The starting design was a helical minibinder of 77 residues, modelled against the ricin B-type lectin domain of Ricinus communis agglutinin.

Target sequence: PEPIVRIVGRNGLCVDVTGEEFFDGNPIQLWPCKSNTDWNQLWTLRKDSTIRSNGKCLTISKSSPRQQVVIYNCSTATVGATRWQIWDNRTIINPRSGLVLAATSGNSGTKLTVQTNIYAVSQGWLPT

Starting design: SVEFRSPEDIDRILEIMAERAERMSPEDRAELSSLAENFDEAWEAGGQDGIEEFVEGLSESERRLYESLAAQFEALR

Co-folded model of the target and the binder:
Amino acid sequence: PEPIVRIVGRNGLCVDVTGEEFFDGNPIQLWPCKSNTDWNQLWTLRKDSTIRSNGKCLTISKSSPRQQVVIYNCSTATVGATRWQIWDNRTIINPRSGLVLAATSGNSGTKLTVQTNIYAVSQGWLPT
Amino acid sequence: SVEFRSPEDIDRILEIMAERAERMSPEDRAELSSLAENFDEAWEAGGQDGIEEFVEGLSESERRLYESLAAQFEALR
């Protein structure tokens, strides 16, 4: 079965769909990890390399550094924008762009982006 | 001292840092990764003025590393 995880990043904060709102383009943020069954911090690691919350995909908005990561419909998003690899060194990389998931601040509410992989603390993620 | 005029300049020097980090073991690259993150944060906070302040705060070893990376950036510009 495909695992369902929380994804923990810097300062012990979780990858979170902002405000539990799943409209296409809604930003992904760092937020205190929940211990409940709310969808917006639960991510299914699919065999097709998508990472899904409530059936929608973790998606890069553009293939450029500093661009936001959003929730988006998996079927209508550009295929390369929804694909991720989770490396053993805690890097989550979008292979098409070569950019990695990052939180450039450690504060709750920080919106997540893609960045050049510099192996920084801001770019370390642990699926749990 | 090197002047960064655009976000594209920042992206380029960060790529140079990333390429160097890839050739290093995790143990050896910790200073470079921290330097790169602090550099990027300084640019986001204050642009060129932020970078100048960042450079003023570098330790001796960090300064040598930064100057090497900045020289490489200038050579490829």

Every structure and every effect on binding described here was predicted by computation, not measured.

The binder laid its first two helices across a site made mostly of loops. At one end, its Asp11, Asp40 and Glu44 formed salt bridges with target Arg66, and Asp11 also rested against target Pro65. In the middle, binder Ala36 sat against target Ile118, whose backbone was hydrogen-bonded to binder Ser33. Binder Glu37 lay over target Ala120 and hydrogen-bonded to target Ser122. At the other end, binder Ala21 and Arg29 leaned on target Tyr119, which formed a hydrogen bond with binder Glu22.

## Trial 1: Ala70Leu

Ala70Leu was predicted to be tolerated but brought no gain, so the starting design remained the running best. Binder Ala70, in helix 4, had no consistent contact with the target. The variant could not be placed reliably, leaving the surroundings of the leucine uncertain.

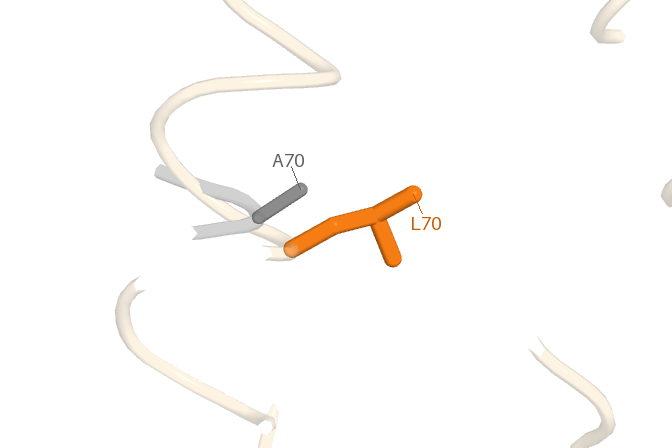
Ala70Leu is shown with the old side chain in gray and the new in orange; target residues, blue in the close-ups, are too distant to be drawn here. Dashes in these pictures mark polar contacts in a single prediction; a bond that most other predictions lack is treated as absent in the text.

## Trial 2: Leu14Val and Glu44Asp

With Leu14Val and Glu44Asp, predicted affinity increased slightly, and this design became the running best. In helix 1, Leu14 had only grazed target Arg66, Thr116 and Ile118, whereas valine settled against Thr116. In helix 2, the shorter Asp44 gave up the salt bridge to target Arg66, and elsewhere binder Ala21 lost its packing with target Tyr119. The closer fit of valine may have offset these losses, but the changes were not tested separately.

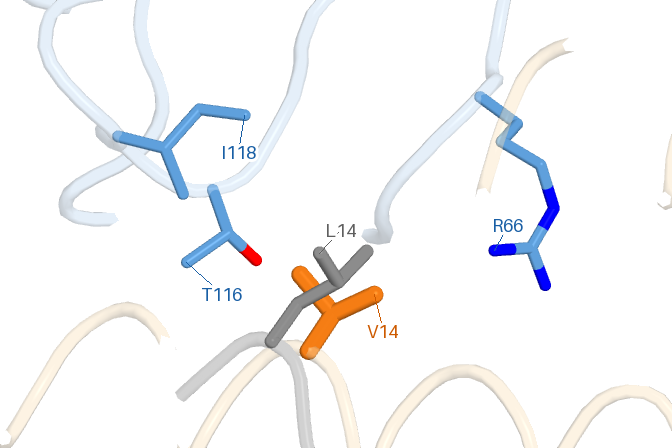
Leu14Val is shown with target Arg66, Thr116 and Ile118.

## Trial 3: Glu37Trp

Glu37Trp was predicted to be severely damaging and was not kept. From helix 2, the glutamate had formed a salt bridge with target Arg10, lain against target Ala120 and Ser122, and hydrogen-bonded to both the backbone and side chain of that serine. With tryptophan, no dependable binding arrangement emerged. A bulky ring without acceptor oxygens probably could not satisfy this polar site.

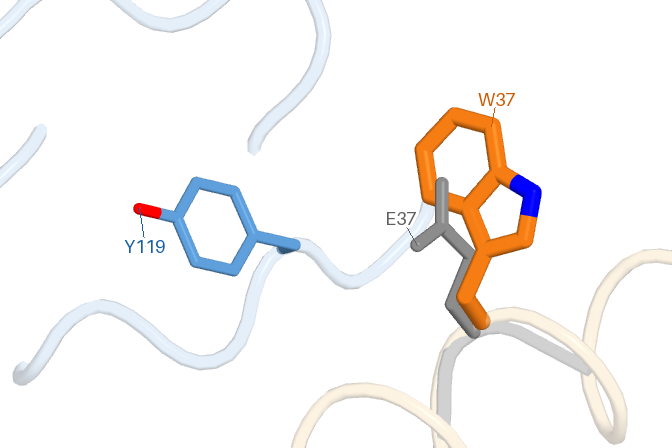
Glu37Trp is shown with target Tyr119, the old binder superimposed on the new pose.

## Trial 4: Positions 29, 33, 40 and 41

The variant carrying Arg29Ile, Ser33Val, Asp40Gln and Glu41Gln was expected to be a weaker binder than the running best and was set aside. In helix 2, Arg29 had lain against target Tyr119, Ser33 had bonded to the backbone of target Ile118, and Asp40 had paired with target Arg66. Binder Glu41 had only brushed target Thr104 and Ser105. The new placement was uncertain. Loss of the serine hydroxyl or the aspartate charge may have contributed, but no single change could be blamed.

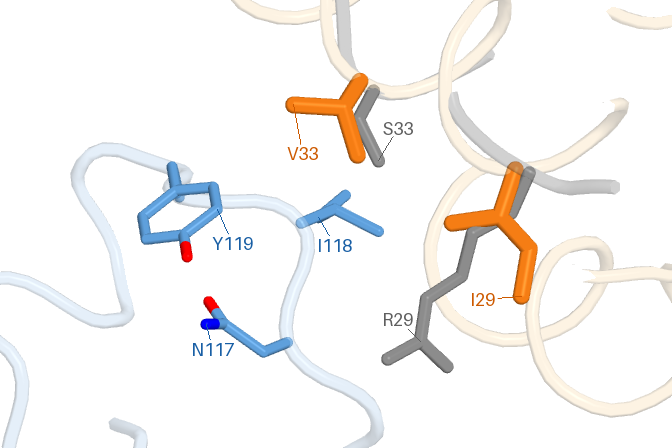
Ser33Val and Arg29Ile are shown with target Asn117, Ile118 and Tyr119, the old binder superimposed on the new pose.

## Trial 5: Pro7Ala and Asp44Glu

Pro7Ala and Asp44Glu left predicted affinity about the same, and neither was retained. Position 7, in helix 1, stayed at the fringe of target Arg66, while the longer Glu44 regained its salt bridge to that arginine. Binder Ala21 and Ser33 came against target Tyr119, and binder Glu41 replaced Glu37 as the partner of target Arg10. The contacts did not explain why these additions brought no benefit.

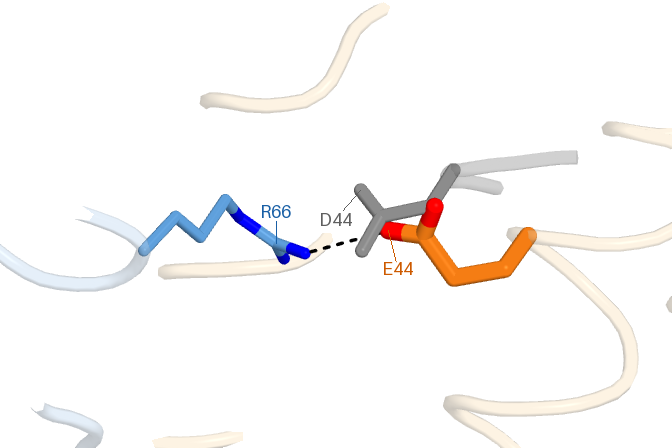
Asp44Glu is shown with target Arg66.

## Trial 6: Positions 18, 34, 40 and 44

After Ala18Gly, Ser34Ala, Asp40Asn and Asp44Glu, the modelled interface improved greatly, and all four changes entered the running best. In helix 1, the light contacts of position 18 shifted from target Thr116, Asn117 and Ile118 to Asn117, Ile118 and Tyr119, and binder Ala21 regained its packing with that tyrosine. Position 34, in helix 2, had no regular partner before or after. Binder Asn40 lost the salt bridge to target Arg66 and only skimmed Ile118, while binder Glu44 formed a bridge to Arg66.

Removing the methyl group at position 18 may have let helix 1 sit more comfortably against the target loop. Asp44Glu had brought no gain alongside Pro7Ala, so it probably did not act alone, but credit could not be assigned.

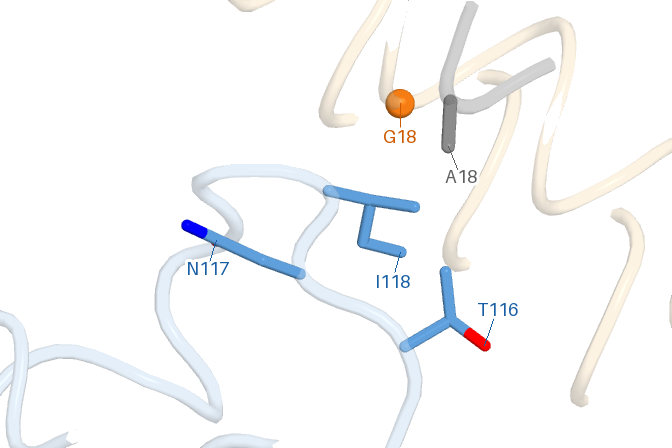
Ala18Gly is shown with target Thr116, Asn117 and Ile118.

## Trial 7: Val14Leu

The single change Val14Leu was expected to help and was carried into the running best. Valine had rested against target Thr116, whereas the longer leucine also reached the hydrophobic side chain of target Ile118. Binder Glu15 came against target Thr116 as well. Leucine had made only glancing contacts in the starting design, which suggested that its value depended on the surrounding changes.

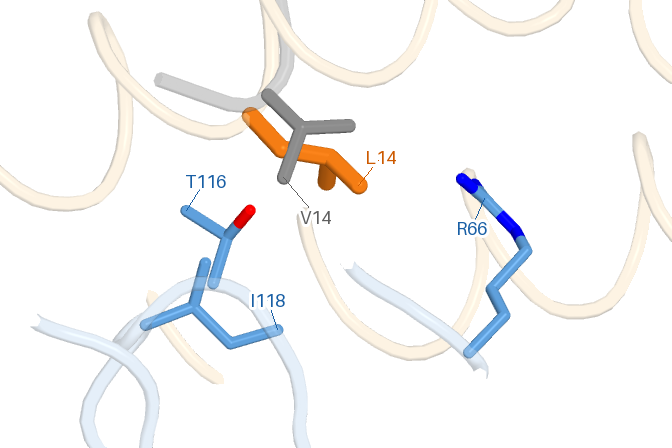
Val14Leu is shown with target Arg66, Thr116 and Ile118.

## Trial 8: Glu22Pro and Leu65Glu

Glu22Pro with Leu65Glu caused a large decrease in predicted affinity, and the pair was discarded. Binder Glu22 had lain against target Tyr119, while Leu65, in helix 4, had no stable target contact. The variant had no trustworthy pose. Proline may have distorted helix 1, and replacing a leucine with a charged residue may have unsettled the fold.

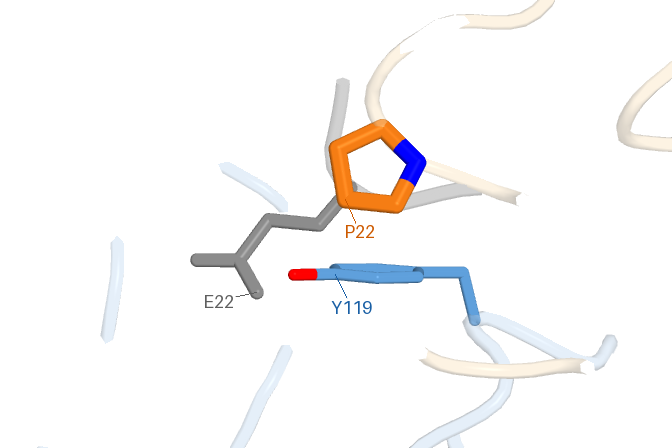
Glu22Pro is shown with target Tyr119.

## Trial 9: Ala21Val and Ala36Met

Together, Ala21Val and Ala36Met were expected to hurt badly and were not kept. In helix 1, Val21 met target Tyr119 more fully than alanine had, but in helix 2, Met36 kept only a marginal contact with target Ile118. Binder Ser33 lost its hydrogen bond to the backbone of target Tyr119, and binder Glu15 left target Thr116. New contacts from binder Met17, Glu22 and Glu37 to target Ile118, Tyr119 and Arg10, respectively, did not compensate. The added bulk may have shifted the helices on the loop.

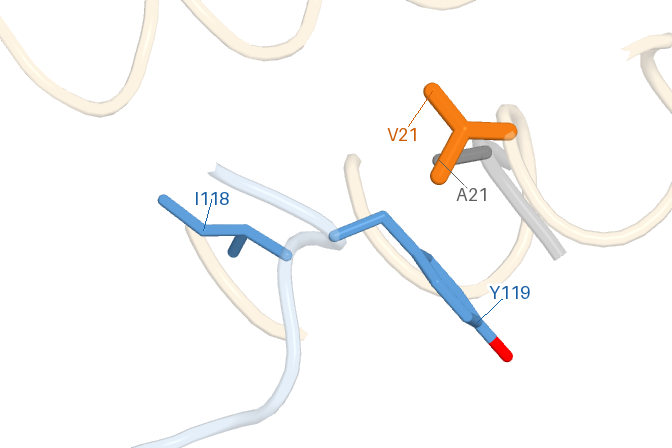
Ala21Val is shown with target Ile118 and Tyr119.

## Trial 10: Positions 18, 23, 37 and 43

With Gly18Ala, Arg23Gln, Glu37Asn and Trp43Phe, the modelled interface deteriorated sharply, and the running best stood. The shorter Asn37 still reached target Ala120 and the Ser122 side chain but lost the bond to the serine backbone. Binder Ala18 made only light contacts, Leu14 and Glu15 lost their packing with target Thr116, and binder Ser33 traded its backbone bond to target Tyr119 for simple packing. Binder Glu22 gained a hydrogen bond to that tyrosine, and binder Glu41 a salt bridge to target Arg10. Positions 23 and 43 stayed off the interface. The restored methyl at 18 and the reduced reach at 37 were both plausible causes.

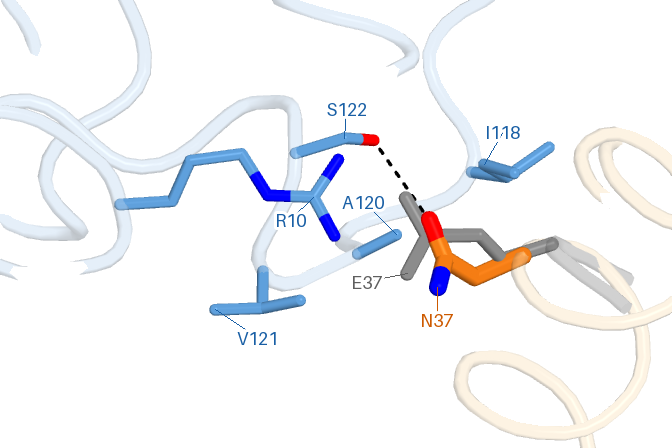
Glu37Asn is shown with target Arg10, Ile118, Ala120, Val121 and Ser122.

## Trial 11: Positions 11, 33, 36 and 44

Asp11Gln, Ser33Tyr, Ala36His and Glu44Tyr gave a design expected to be a far weaker binder, and it was dropped. The changes removed both acids that had paired with target Arg66. They also put rings where the small Ser33 had bonded to the backbone of target Ile118 and Tyr119, and where Ala36 had fitted against that isoleucine. Lost charge pairing and crowding could each have mattered, although the new pose was too uncertain to interpret.

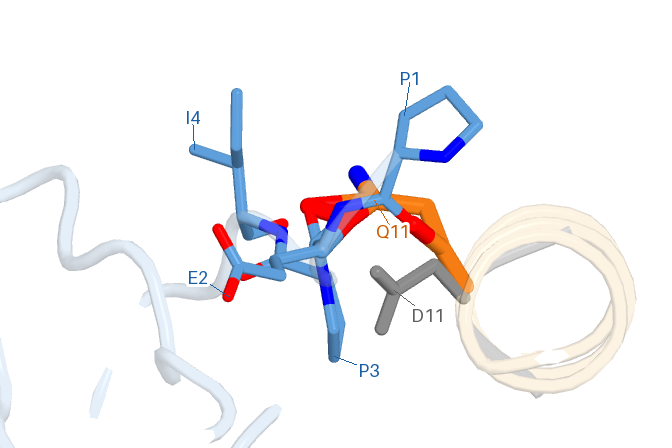
Asp11Gln is shown with target Pro1, Glu2, Pro3 and Ile4, the old binder superimposed on the new pose.

## Trial 12: Positions 5, 13, 22 and 29

The combination of Arg5Lys, Ile13Phe, Glu22Arg and Arg29Met was predicted to be highly damaging and was not retained. Binder positions 22 and 29 lay against target Tyr119 both before and after. Position 5, in a loop, and position 13, in helix 1, had no lasting target contact in either design. The contacts did not account for this result.

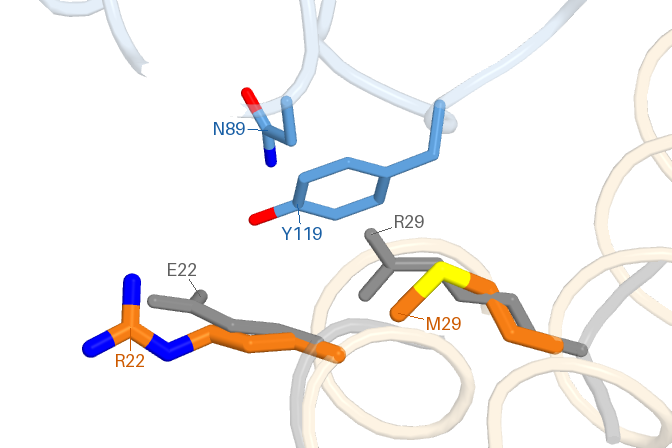
Arg29Met and Glu22Arg are shown with target Asn89 and Tyr119.

## Trial 13: Positions 14, 22, 29 and 37

When Leu14Asn, Glu22Ile, Arg29Ile and Glu37Asn were combined, predicted affinity decreased steeply, and the running best was unchanged. A polar amide replaced the leucine that had covered target Thr116 and Ile118, and branched isoleucines replaced the flexible side chains beside target Tyr119. Binder Asn37 may again have fallen short of the backbone of target Ser122. With no reliable placement for the variant, these possible causes remained unresolved.

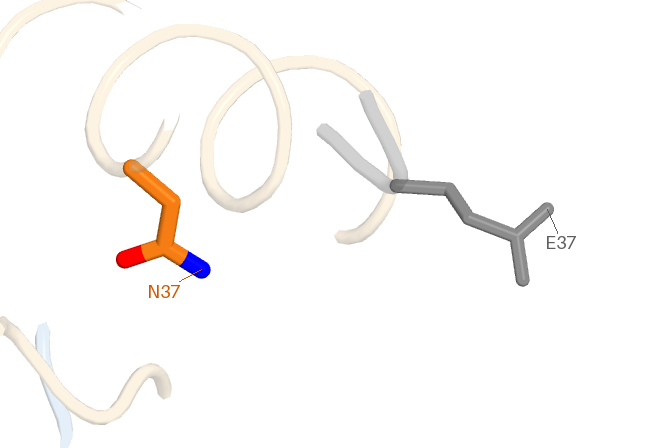
Glu37Asn is shown with the old binder superimposed on the new pose and no target residue near enough to draw.

## Trial 14: Positions 2, 37, 40 and 43

Val2Pro, Glu37Gln, Asn40Leu and Trp43Phe were predicted to be tolerated, with no clear advantage, and were not carried forward. Binder Gln37 preserved the contacts with target Ala120 and Ser122 and added a hydrogen bond to the backbone of target Val121, suggesting that reach and hydrogen bonding mattered more here than charge. Binder position 40 exchanged a hydrogen bond to target Arg66, present in the running best, for packing against target Gln115. Binder Glu44 and Glu15 lost target Arg66 and Thr116, respectively, while binder Glu41 gained a salt bridge to target Arg10. Positions 2 and 43 had no persistent target contact. The gains and losses may have cancelled.

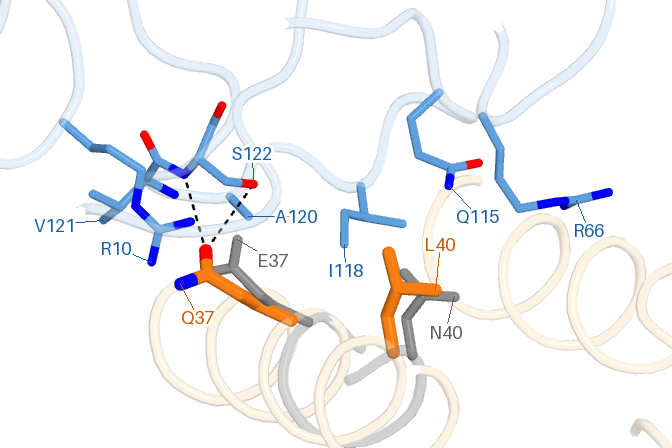
Glu37Gln and Asn40Leu are shown with target Arg10, Arg66, Gln115, Ile118, Ala120, Val121 and Ser122.

## Trial 15: Asp11Phe and Gly18Phe

Asp11Phe and Gly18Phe were expected to hurt greatly and were rejected. Binder Asp11 had rested on target Pro65 and paired with target Arg66, while binder Gly18 had skimmed the target loop from Asn117 to Tyr119. The variant could not be positioned with confidence. Phenylalanine could not form the salt bridge at position 11 and probably had too little room at 18.

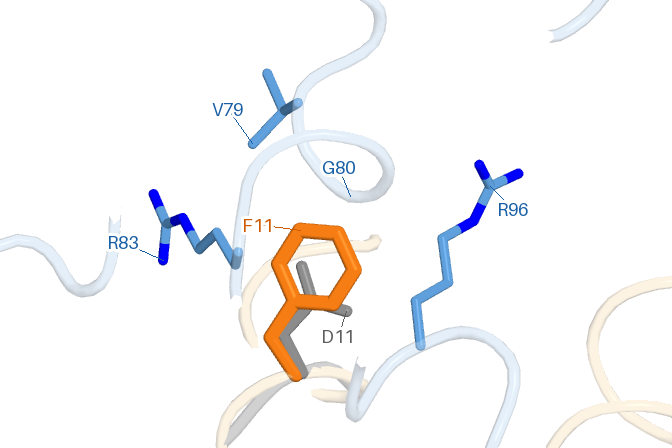
Asp11Phe is shown with target Val79, Gly80, Arg83 and Arg96, the old binder superimposed on the new pose.

## The final design and the target's preferences

The best design overall came from trial 7 and was expected to be a far stronger binder than the start. Because positions 14 and 44 had reverted, it differed only by Ala18Gly, Ser34Ala and Asp40Asn.

Final design: SVEFRSPEDIDRILEIMGERAERMSPEDRAELSALAENFNEAWEAGGQDGIEEFVEGLSESERRLYESLAAQFEALR

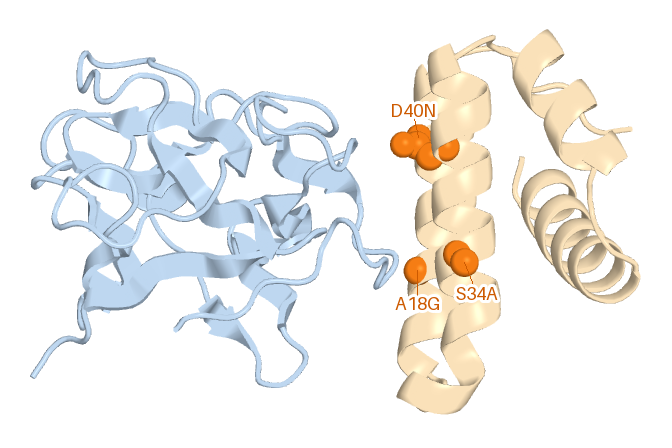
The final complex is shown with the target in pale blue, the binder in pale orange and the side chains that differ from the start as orange spheres.

The predictions favored two helices fitted closely around target residues Thr116 to Ser122. On the binder, this meant leucine at 14 against target Thr116 and Ile118, supported by Glu15, and small residues along the loop: Gly18, Ala21, Ala36 and Ser33, the last bonding to the target backbone. Binder Glu22 and Arg29 flanked target Tyr119. Position 37 suited a polar side chain long enough to reach the backbone of target Ser122, either glutamate or, apparently, glutamine. Target Arg66 was best met by binder Asp11 and Glu44, with a neutral hydrogen bond from Asn40.

The predictions disfavored tryptophan at binder position 37. They also went against designs that shortened that side chain, enlarged the small residues along the loop, removed the acid at 11, made 14 polar, replaced Arg29, or put proline, arginine or isoleucine at 22. Those warnings came from combined changes and were less certain for any one position.